Designing an antibody against a bacterial helix-turn-helix transcriptional regulator

The starting antibody Fv sits across a helical stretch of the target and nearby loops. All structures, and all gains, losses and ties in binding, are computed estimates, not measurements.

Target: MGESPITLGKLIKSARLEAGLTQDNLATRVGVTSRYIMAIENENKYPSIQVLSKIICTLKISADTIFYPEMQHKTVMTPTY

Starting design: VH: EVQLVESGGGLVQPGGSLRLSCAASGLTVSSYAMRWVRQAPGKGLEWVSLINIDGSTHYADSVKGRFIISRHNSKNILYLQMNSLRAEDTAVYFCARGPESNIHEVWGQGTAVTVSA VL: DIQLTQSPSFLSASVGDRVTITCRASQGDDIIGAWYQQKPGRAPKLLIYADELLASGVPSRFSGSGSGTVFTLTISSLQPEDFATYYCQQYQEFPWTFGQGTKLEIK

Computed backbone of the complex, before any changes:
Amino acid sequence: MGESPITLGKLIKSARLEAGLTQDNLATRVGVTSRYIMAIENENKYPSIQVLSKIICTLKISADTIFYPEMQHKTVMTPTY
Amino acid sequence: EVQLVESGGGLVQPGGSLRLSCAASGLTVSSYAMRWVRQAPGKGLEWVSLINIDGSTHYADSVKGRFIISRHNSKNILYLQMNSLRAEDTAVYFCARGPESNIHEVWGQGTAVTVSA
Amino acid sequence: DIQLTQSPSFLSASVGDRVTITCRASQGDDIIGAWYQQKPGRAPKLLIYADELLASGVPSRFSGSGSGTVFTLTISSLQPEDFATYYCQQYQEFPWTFGQGTKLEIK
């Protein structure tokens, strides 16, 4: 069990709020409606892979935090470019 | 490595002005929401201001209209312009980046501001 | 504005104890919160964000939960390095606010 929709929604909301973005701001950058962002964050909707990828890139969220949250606490993995 | 270093603190009289700087290395300040948090001697933490990625700004009520957060993207520096300073602004001021999953929350060591006659 | 009240403000405990610190928001629904640890002369350190998510590198003895206007930090078995001051923060709405702090001291 990687990531539940409730945990994913909270993670996205947290990252958006830390970035100082409204749901409208994020929706615009990702290319979806504000209603879709709200559903992901508050109504346990799991986004498509394409939308999730754009959200991750826009908010600078690690894919490991979403898919392998237990790995964050055992091994620190620095992003490489 | 990622590092934030604050500077520009000091002693200033009430009504005076001061500009704090936060020099970043290992991160680009324009790519993240950046914030200032202060702590008065012996007191708790107080959020002061945020500049988000798109450049919009937000302020605590206690500093709104007196403080201006800004950044210089090519110098990679975050600023806090503090005007009309009051004794209650006496604090250590920290700059910080918020947590992103594989990019840890980063705080500077703080710079001290003392406002007294 | 959302005011945060921590309880207790001061806590004396022994190594190995389980401790719980509570943060209550004055208003709002479904508040999103964080917890910070701070030692004298140091910058704060993030422990928990989004109510319940553990920050990178934070020991698993720290946990968080939240519902409505209340969120809680729990340390399941205190270690000597855990004696510090703890702050909650809400970042649901601007202005962002911190609780007044909870000082955790060794008994």

Numbering is sequential along each chain. Heavy-chain Arg35 forms a salt bridge with target Glu18, which light-chain Tyr91 and Trp96 also touch. The heavy-chain loops reach target Ala19, Gly20 and Lys60, while the light chain covers the helix around Ser14. Each mutant is built on and compared with the reference, the best design so far.

Heavy-chain Gly98 grazes target Glu18, heavy-chain Glu100 touches Lys60, and light-chain Tyr49 touches Leu11. Which binds more tightly, the reference or heavy-chain p.Gly98Tyr + p.Glu100Arg + light-chain p.Tyr49Arg?

Prediction: Neither; they look equivalent, and the reference stays. The pose shifts, Tyr98 meets target Glu18, and Arg100 only brushes the target. Arg49 takes over the Glu18 salt bridge from heavy-chain Arg35, perhaps an even trade.

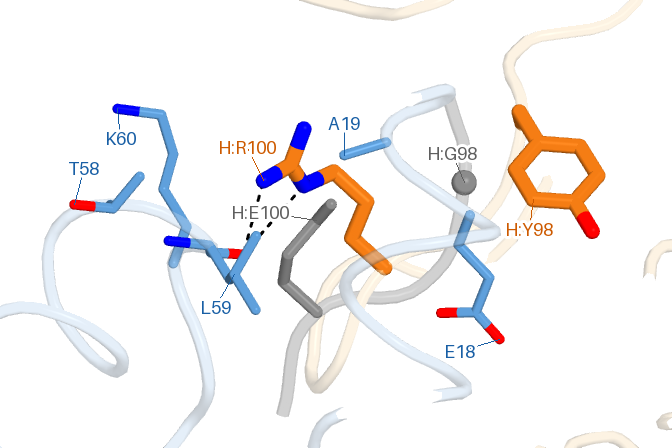
Heavy-chain p.Glu100Arg + p.Gly98Tyr near target Glu18 and Lys60, with old side chains gray, new ones orange and target residues blue. Each close-up shows one of several predicted models, with close polar atoms joined by dashes; only those that persist from model to model count as bonds in the text.

Heavy-chain Asn52 hydrogen-bonds to the target Gly20 backbone, heavy-chain Pro99 touches Glu18, and light-chain Glu52 pairs with Lys10. Is heavy-chain p.Asn52Asp + p.Pro99Leu + light-chain p.Glu52Ser expected to enhance or reduce affinity?

Prediction: Strongly enhancing; this becomes the reference. Asp52 touches target Gly20 and Leu21 without the hydrogen bond, and Ser52 makes no steady contact. Leu99 bonds to target Glu18 through its backbone, plausibly using the NH that proline lacks, and heavy-chain Ser31 and Ser101 gain backbone bonds with Lys60. No edit can be credited alone.

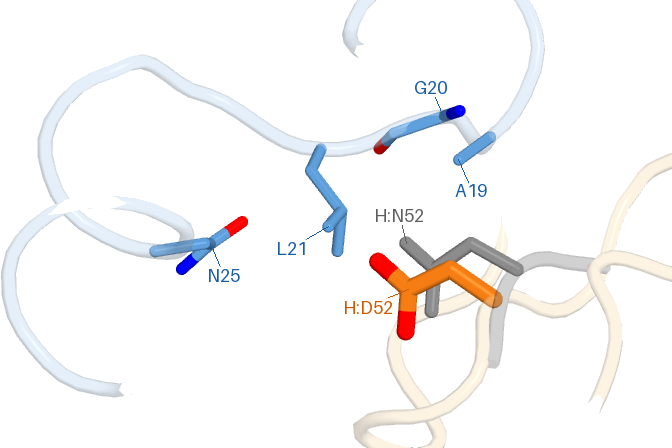
Heavy-chain p.Asn52Asp near target Gly20 and Leu21.

Heavy-chain Glu105 lies close to the like charge of target Glu18. Should you expect heavy-chain p.Glu105Ile to boost binding?

Prediction: Yes, a boost is likely, and the edit is kept. Ile105 hardly reaches target Glu18, so relief of repulsion probably explains the gain. Heavy-chain Arg35 also adds a hydrogen bond to that residue's backbone.

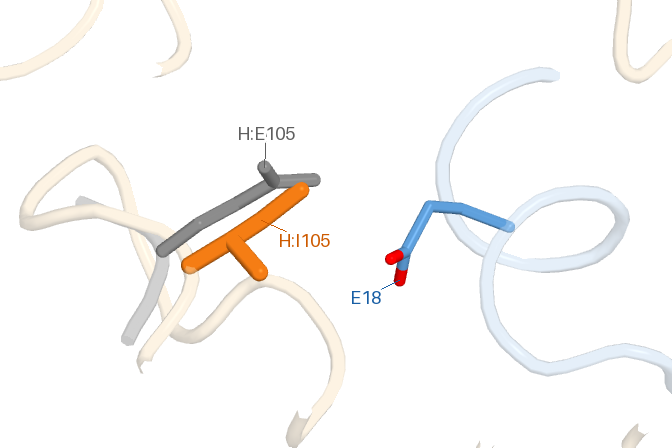
Heavy-chain p.Glu105Ile near target Glu18.

Heavy-chain Arg35 holds target Glu18, while heavy-chain Ile103 and light-chain Ser56 have no steady contacts. Would heavy-chain p.Arg35Tyr + p.Ile103Met + light-chain p.Ser56Asp destabilise the complex?

Prediction: Yes, severely, so the reference stays. No reliable pose emerges. Losing arginine's positive charge is the likeliest cause, though it is not isolated.

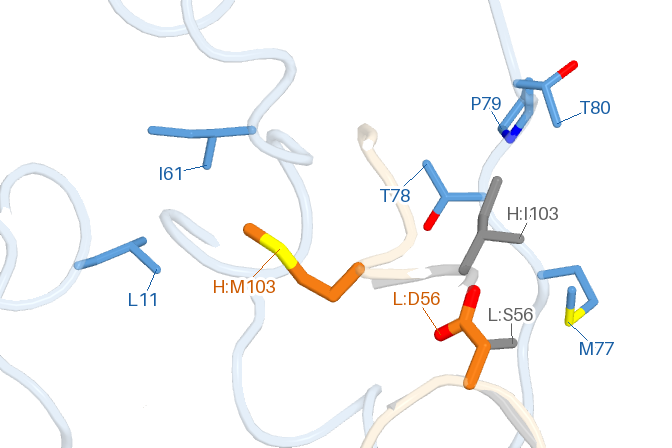
Heavy-chain p.Ile103Met + light-chain p.Ser56Asp, overlaid on the earlier pose, near target Leu11, Ile61 and Met77.

Heavy-chain Asp52 touches target Leu21, Glu100 touches target Lys60, and His104 has no steady partner. Is binding preserved with heavy-chain p.Asp52Asn + p.Glu100Asp + p.His104Gln?

Prediction: Preserved and improved; this becomes the reference. Asn52 regains its hydrogen bond to the target Gly20 backbone, which may help because an amide can donate where a carboxylate cannot. Asp100 only skims target Lys60, Gln104 stays clear, and heavy-chain Ile103 now meets target Ser62. The edits share the credit.

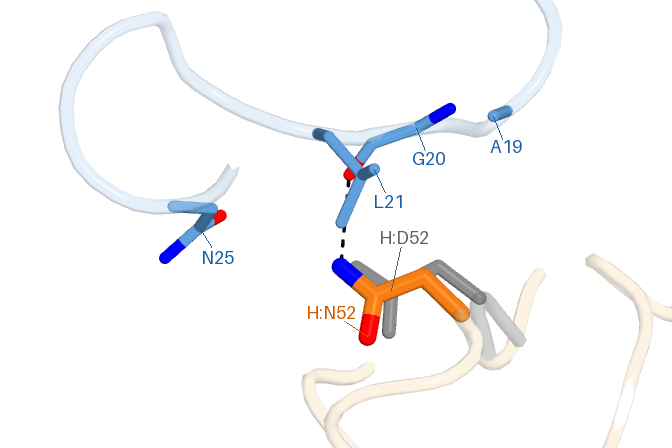
Heavy-chain p.Asp52Asn near target Gly20 and Leu21.

Heavy-chain Ser31 bonds through its backbone to target Lys60; heavy-chain Asp54 and light-chain Asp51 form salt bridges with target Arg29 and Lys10. Which binds more tightly, the reference or heavy-chain p.Ser31Asp + p.Asp54Gly + light-chain p.Asp51Ser?

Prediction: They look equivalent, so the reference stays. Asp31 keeps the backbone bond, while both salt bridges vanish. They may contribute little, unless Asp31 compensates.

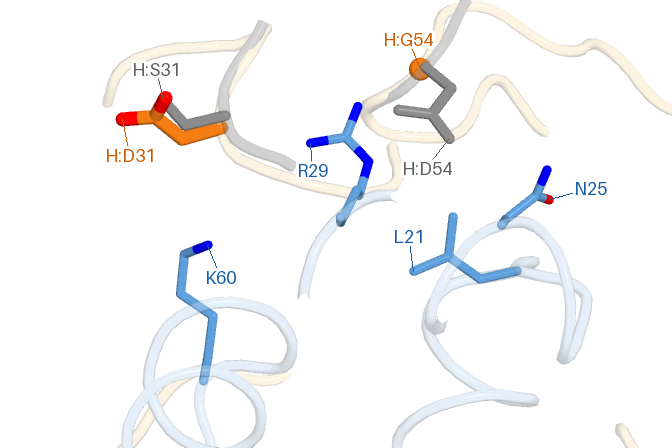
Heavy-chain p.Asp54Gly + p.Ser31Asp near target Arg29 and Lys60.

Light-chain Ile32 rests against target Lys13 and Ser14, Tyr49 skims target Ser14 and Thr65, and Leu53 meets target Ile6. Is light-chain p.Ile32Gln + p.Tyr49Thr + p.Leu53Phe expected to enhance or reduce affinity?

Prediction: Strongly reducing; it is dropped. Gln32 touches target Ser14 and Leu17, Thr49 loses contact, and Phe53 extends to Leu11, Thr65 and Gln72. Heavy-chain contacts with target Lys60, Arg29 and Ser62 are lost, suggesting disturbance across the interface.

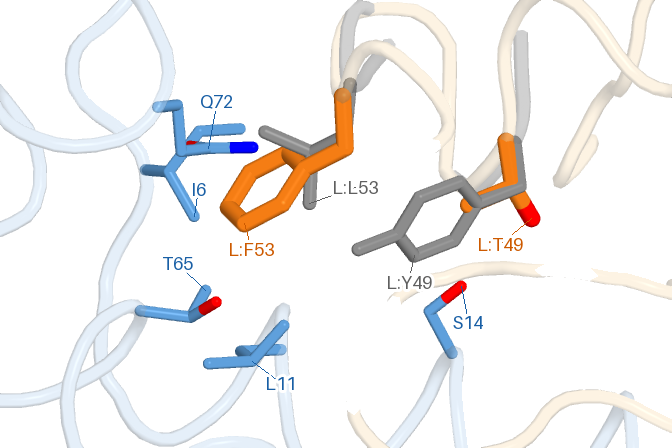
Light-chain p.Leu53Phe + p.Tyr49Thr near target Ile6, Leu11 and Thr65.

Heavy-chain Tyr32 lies against target Lys60, heavy-chain Arg35 holds Glu18, and light-chain Tyr49 skims the surface. Should you expect heavy-chain p.Tyr32Ala + p.Arg35Tyr + light-chain p.Tyr49Phe to boost binding?

Prediction: No, expect a steep decline; the reference stays. The mutant has no dependable pose. The heavy-chain edits remove an aromatic surface and a charge, probably costlier than losing the light-chain hydroxyl.

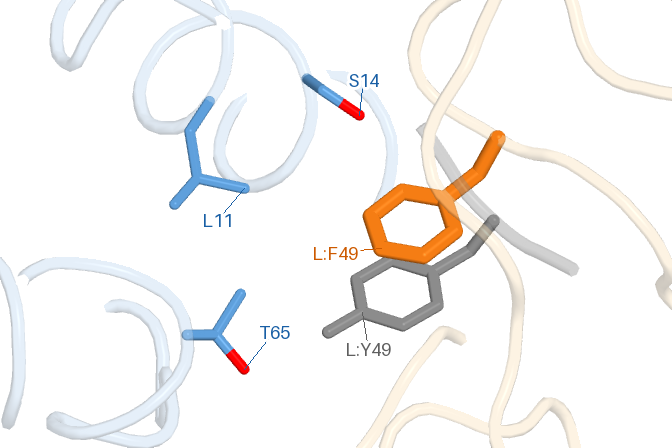
Light-chain p.Tyr49Phe near target Leu11, Ser14 and Thr65.

Light-chain Ile32 sits against the target helix at Lys13 and Ser14. Would light-chain p.Ile32Trp destabilise the complex?

Prediction: Yes, it likely does, and the reference stays. Trp32 spreads over target Ile6, Lys10, Ser14 and Leu17, and light-chain Asp51 loses its salt bridge. That bridge seemed dispensable earlier, so an awkward fit of the bulky ring may matter more.

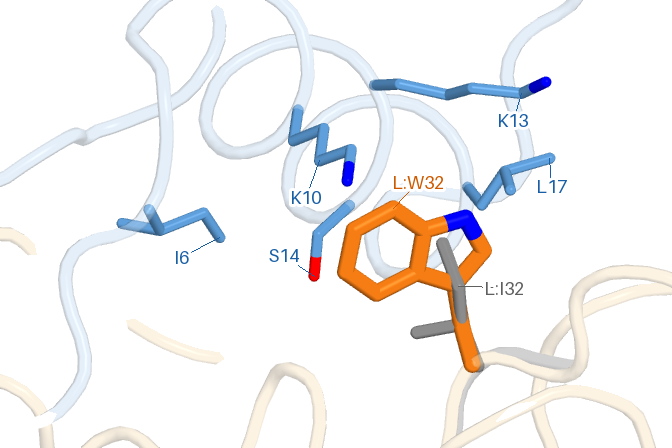
Light-chain p.Ile32Trp near target Lys10, Ser14 and Leu17.

Heavy-chain Tyr32 touches target Lys60, which heavy-chain Asp100 skims, and light-chain Trp96 lies against target Glu18. Is binding preserved with heavy-chain p.Tyr32Val + p.Asp100Asn + light-chain p.Trp96Tyr?

Prediction: No, it is greatly reduced; the mutant is dropped. The pose shifts: Val32 loses contact, Asn100 meets target Glu18, and Tyr96 just reaches Leu17. Heavy-chain Ser31 and Arg35 lose hydrogen bonds, perhaps because the larger rings helped seat the antibody.

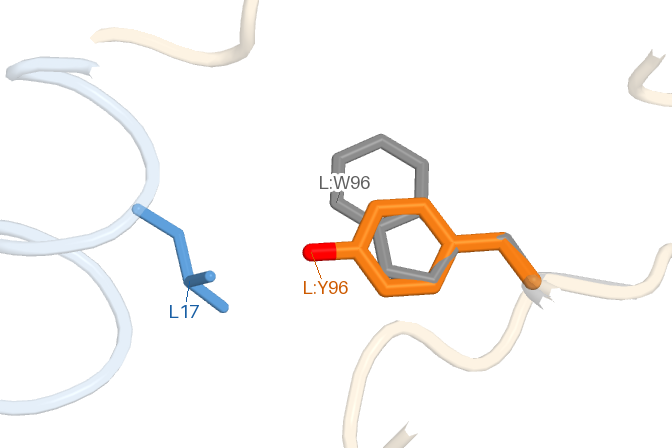
Light-chain p.Trp96Tyr near target Leu17, with the old binder overlaid on the new pose.

Heavy-chain Tyr32 touches target Lys60, Ile53 touches target Leu21 and Arg29, and His58 grazes target Gly20. Which binds more tightly, the reference or heavy-chain p.Tyr32Lys + p.Ile53Trp + p.His58Gln?

Prediction: The reference, by far, and it stays. Lys32 sets a like charge against target Lys60, and Gln58 loses contact. Trp53 adds target Ala19 but may crowd the loop, since heavy-chain Asn52 no longer rests against Gly20 and Leu21.

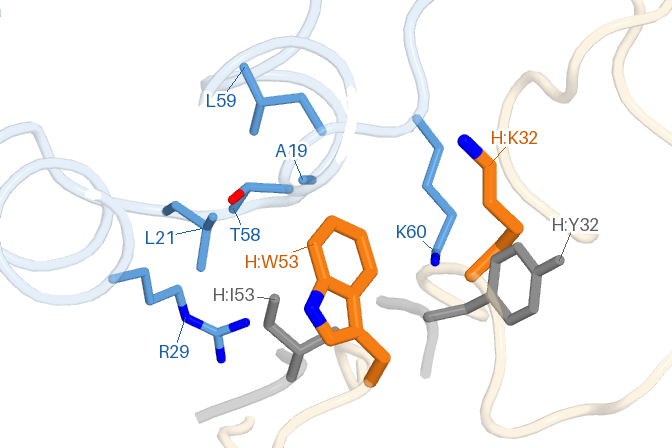
Heavy-chain p.Ile53Trp + p.Tyr32Lys near target Leu21, Arg29 and Lys60.

Heavy-chain Arg35 and Leu99 and light-chain Tyr91 surround target Glu18, and Tyr91 also hydrogen-bonds to target Ser14. Is heavy-chain p.Arg35Ser + p.Leu99Asp + light-chain p.Tyr91Asn expected to enhance or reduce affinity?

Prediction: Sharply reducing; it is dropped. No credible pose is found. Removing a positive charge and a ring while adding an acid probably spoils the site for target Glu18.

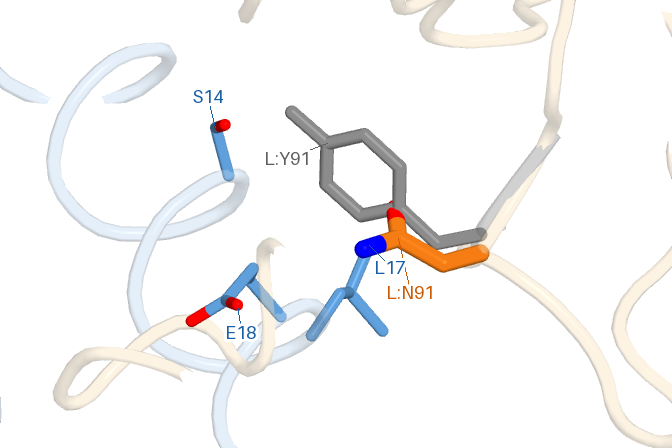
Light-chain p.Tyr91Asn, overlaid on the earlier pose, near target Ser14, Leu17 and Glu18.

Heavy-chain Asp54 pairs with target Arg29, while light-chain Leu53 and Phe94 touch target Ile6 and Gly20. Should you expect heavy-chain p.Asp54Leu + light-chain p.Leu53His + p.Phe94Tyr to boost binding?

Prediction: No, expect a decline; the reference stays. Leu54 lies against target Leu21, Asn25 and Arg29, while His53 and Tyr94 make only glancing contact. As the mutant with Gly54 held level, looser light-chain packing may matter more than the lost charge.

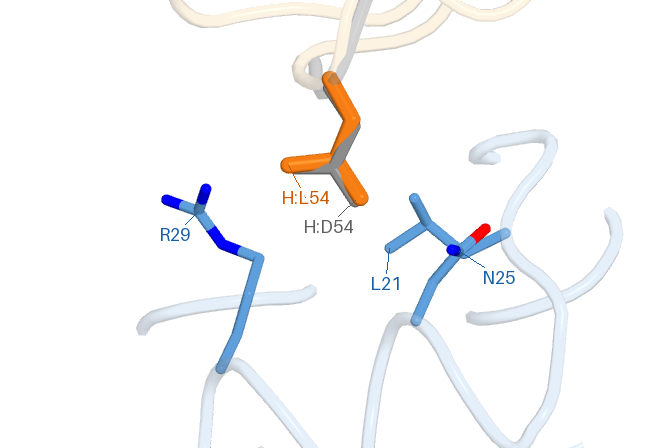
Heavy-chain p.Asp54Leu near target Leu21, Asn25 and Arg29.

Heavy-chain Asp100 skims target Lys60, light-chain Leu53 meets Ile6, and light-chain Tyr91 spans Ser14, Leu17 and Glu18. Would heavy-chain p.Asp100Ser + light-chain p.Leu53Trp + p.Tyr91Val destabilise the complex?

Prediction: Yes, greatly; it is dropped. The mutant cannot be placed with confidence. Valine lacks tyrosine's reach and hydroxyl, a plausible cause, though bulky Trp53 may contribute.

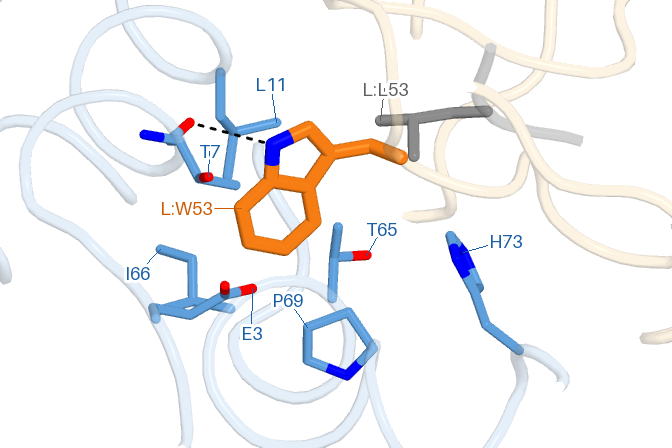
Light-chain p.Leu53Trp near target Leu11, Thr65 and Ile66.

Heavy-chain Tyr32 and Arg35 engage target Lys60 and Glu18, and light-chain Asp51 pairs with target Lys10. Is binding preserved with heavy-chain p.Tyr32Arg + p.Arg35His + light-chain p.Asp51Tyr?

Prediction: No, it falls steeply, and the reference stays. Arg32 and Tyr51 only graze the target, and the backbone bonds with target Lys60 disappear. His35 makes no steady contact, probably being too short and too weakly charged to replace arginine.

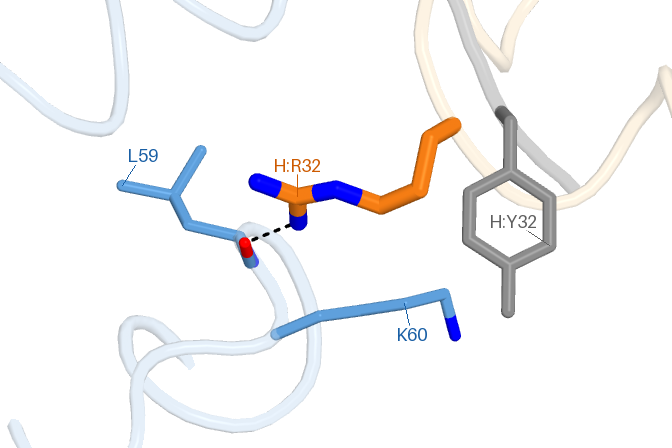
Heavy-chain p.Tyr32Arg near target Leu59 and Lys60.

Heavy-chain Leu99 touches target Glu18 and bonds to it through the backbone. Which binds more tightly, the reference or heavy-chain p.Leu99Glu?

Prediction: The reference does, and it stays. Glu99 keeps both contacts but brings a negative charge beside target Glu18, so repulsion is the likely cost.

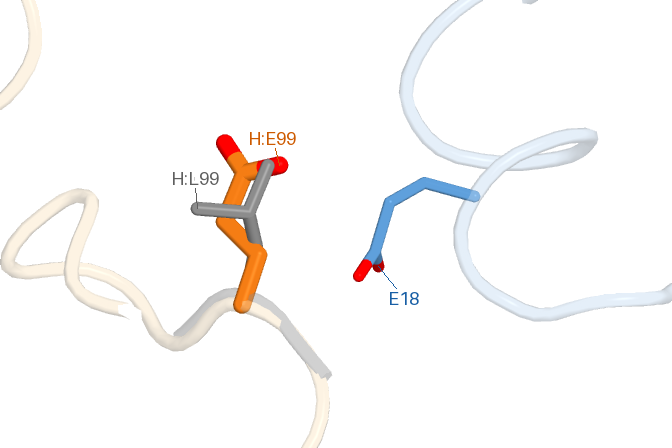
Heavy-chain p.Leu99Glu near target Glu18.

The best design carries heavy-chain p.Pro99Leu + p.Glu100Asp + p.His104Gln + p.Glu105Ile + light-chain p.Glu52Ser, with heavy-chain Asn52 restored. It is predicted to bind far better than the start, with a confidently modelled interface.

Final design: VH: EVQLVESGGGLVQPGGSLRLSCAASGLTVSSYAMRWVRQAPGKGLEWVSLINIDGSTHYADSVKGRFIISRHNSKNILYLQMNSLRAEDTAVYFCARGLDSNIQIVWGQGTAVTVSA VL: DIQLTQSPSFLSASVGDRVTITCRASQGDDIIGAWYQQKPGRAPKLLIYADSLLASGVPSRFSGSGSGTVFTLTISSLQPEDFATYYCQQYQEFPWTFGQGTKLEIK

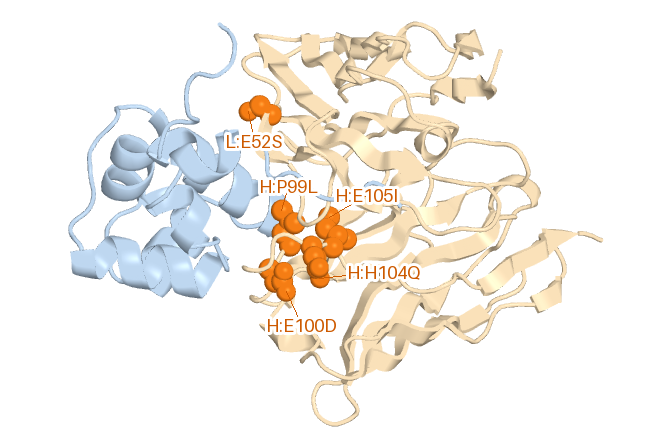
The final complex, target pale blue and binder pale orange, with side chains that differ from the start as orange spheres.

The predictions favor an interface centred on target Glu18: arginine at heavy-chain 35, uncharged residues at heavy-chain 99 and 105, and aromatic light-chain Tyr91 and Trp96. They also favor heavy-chain Tyr32 and backbone hydrogen bonds at target Lys60, a donor such as heavy-chain Asn52 at target Gly20, and compact light-chain Ile32 against the helix. The salt bridges to target Lys10 and Arg29 look more negotiable.

Most of these preferences rest on combined edits. The clearest predicted warnings, from single edits, are to avoid acids beside target Glu18 and tryptophan's bulk at light-chain 32.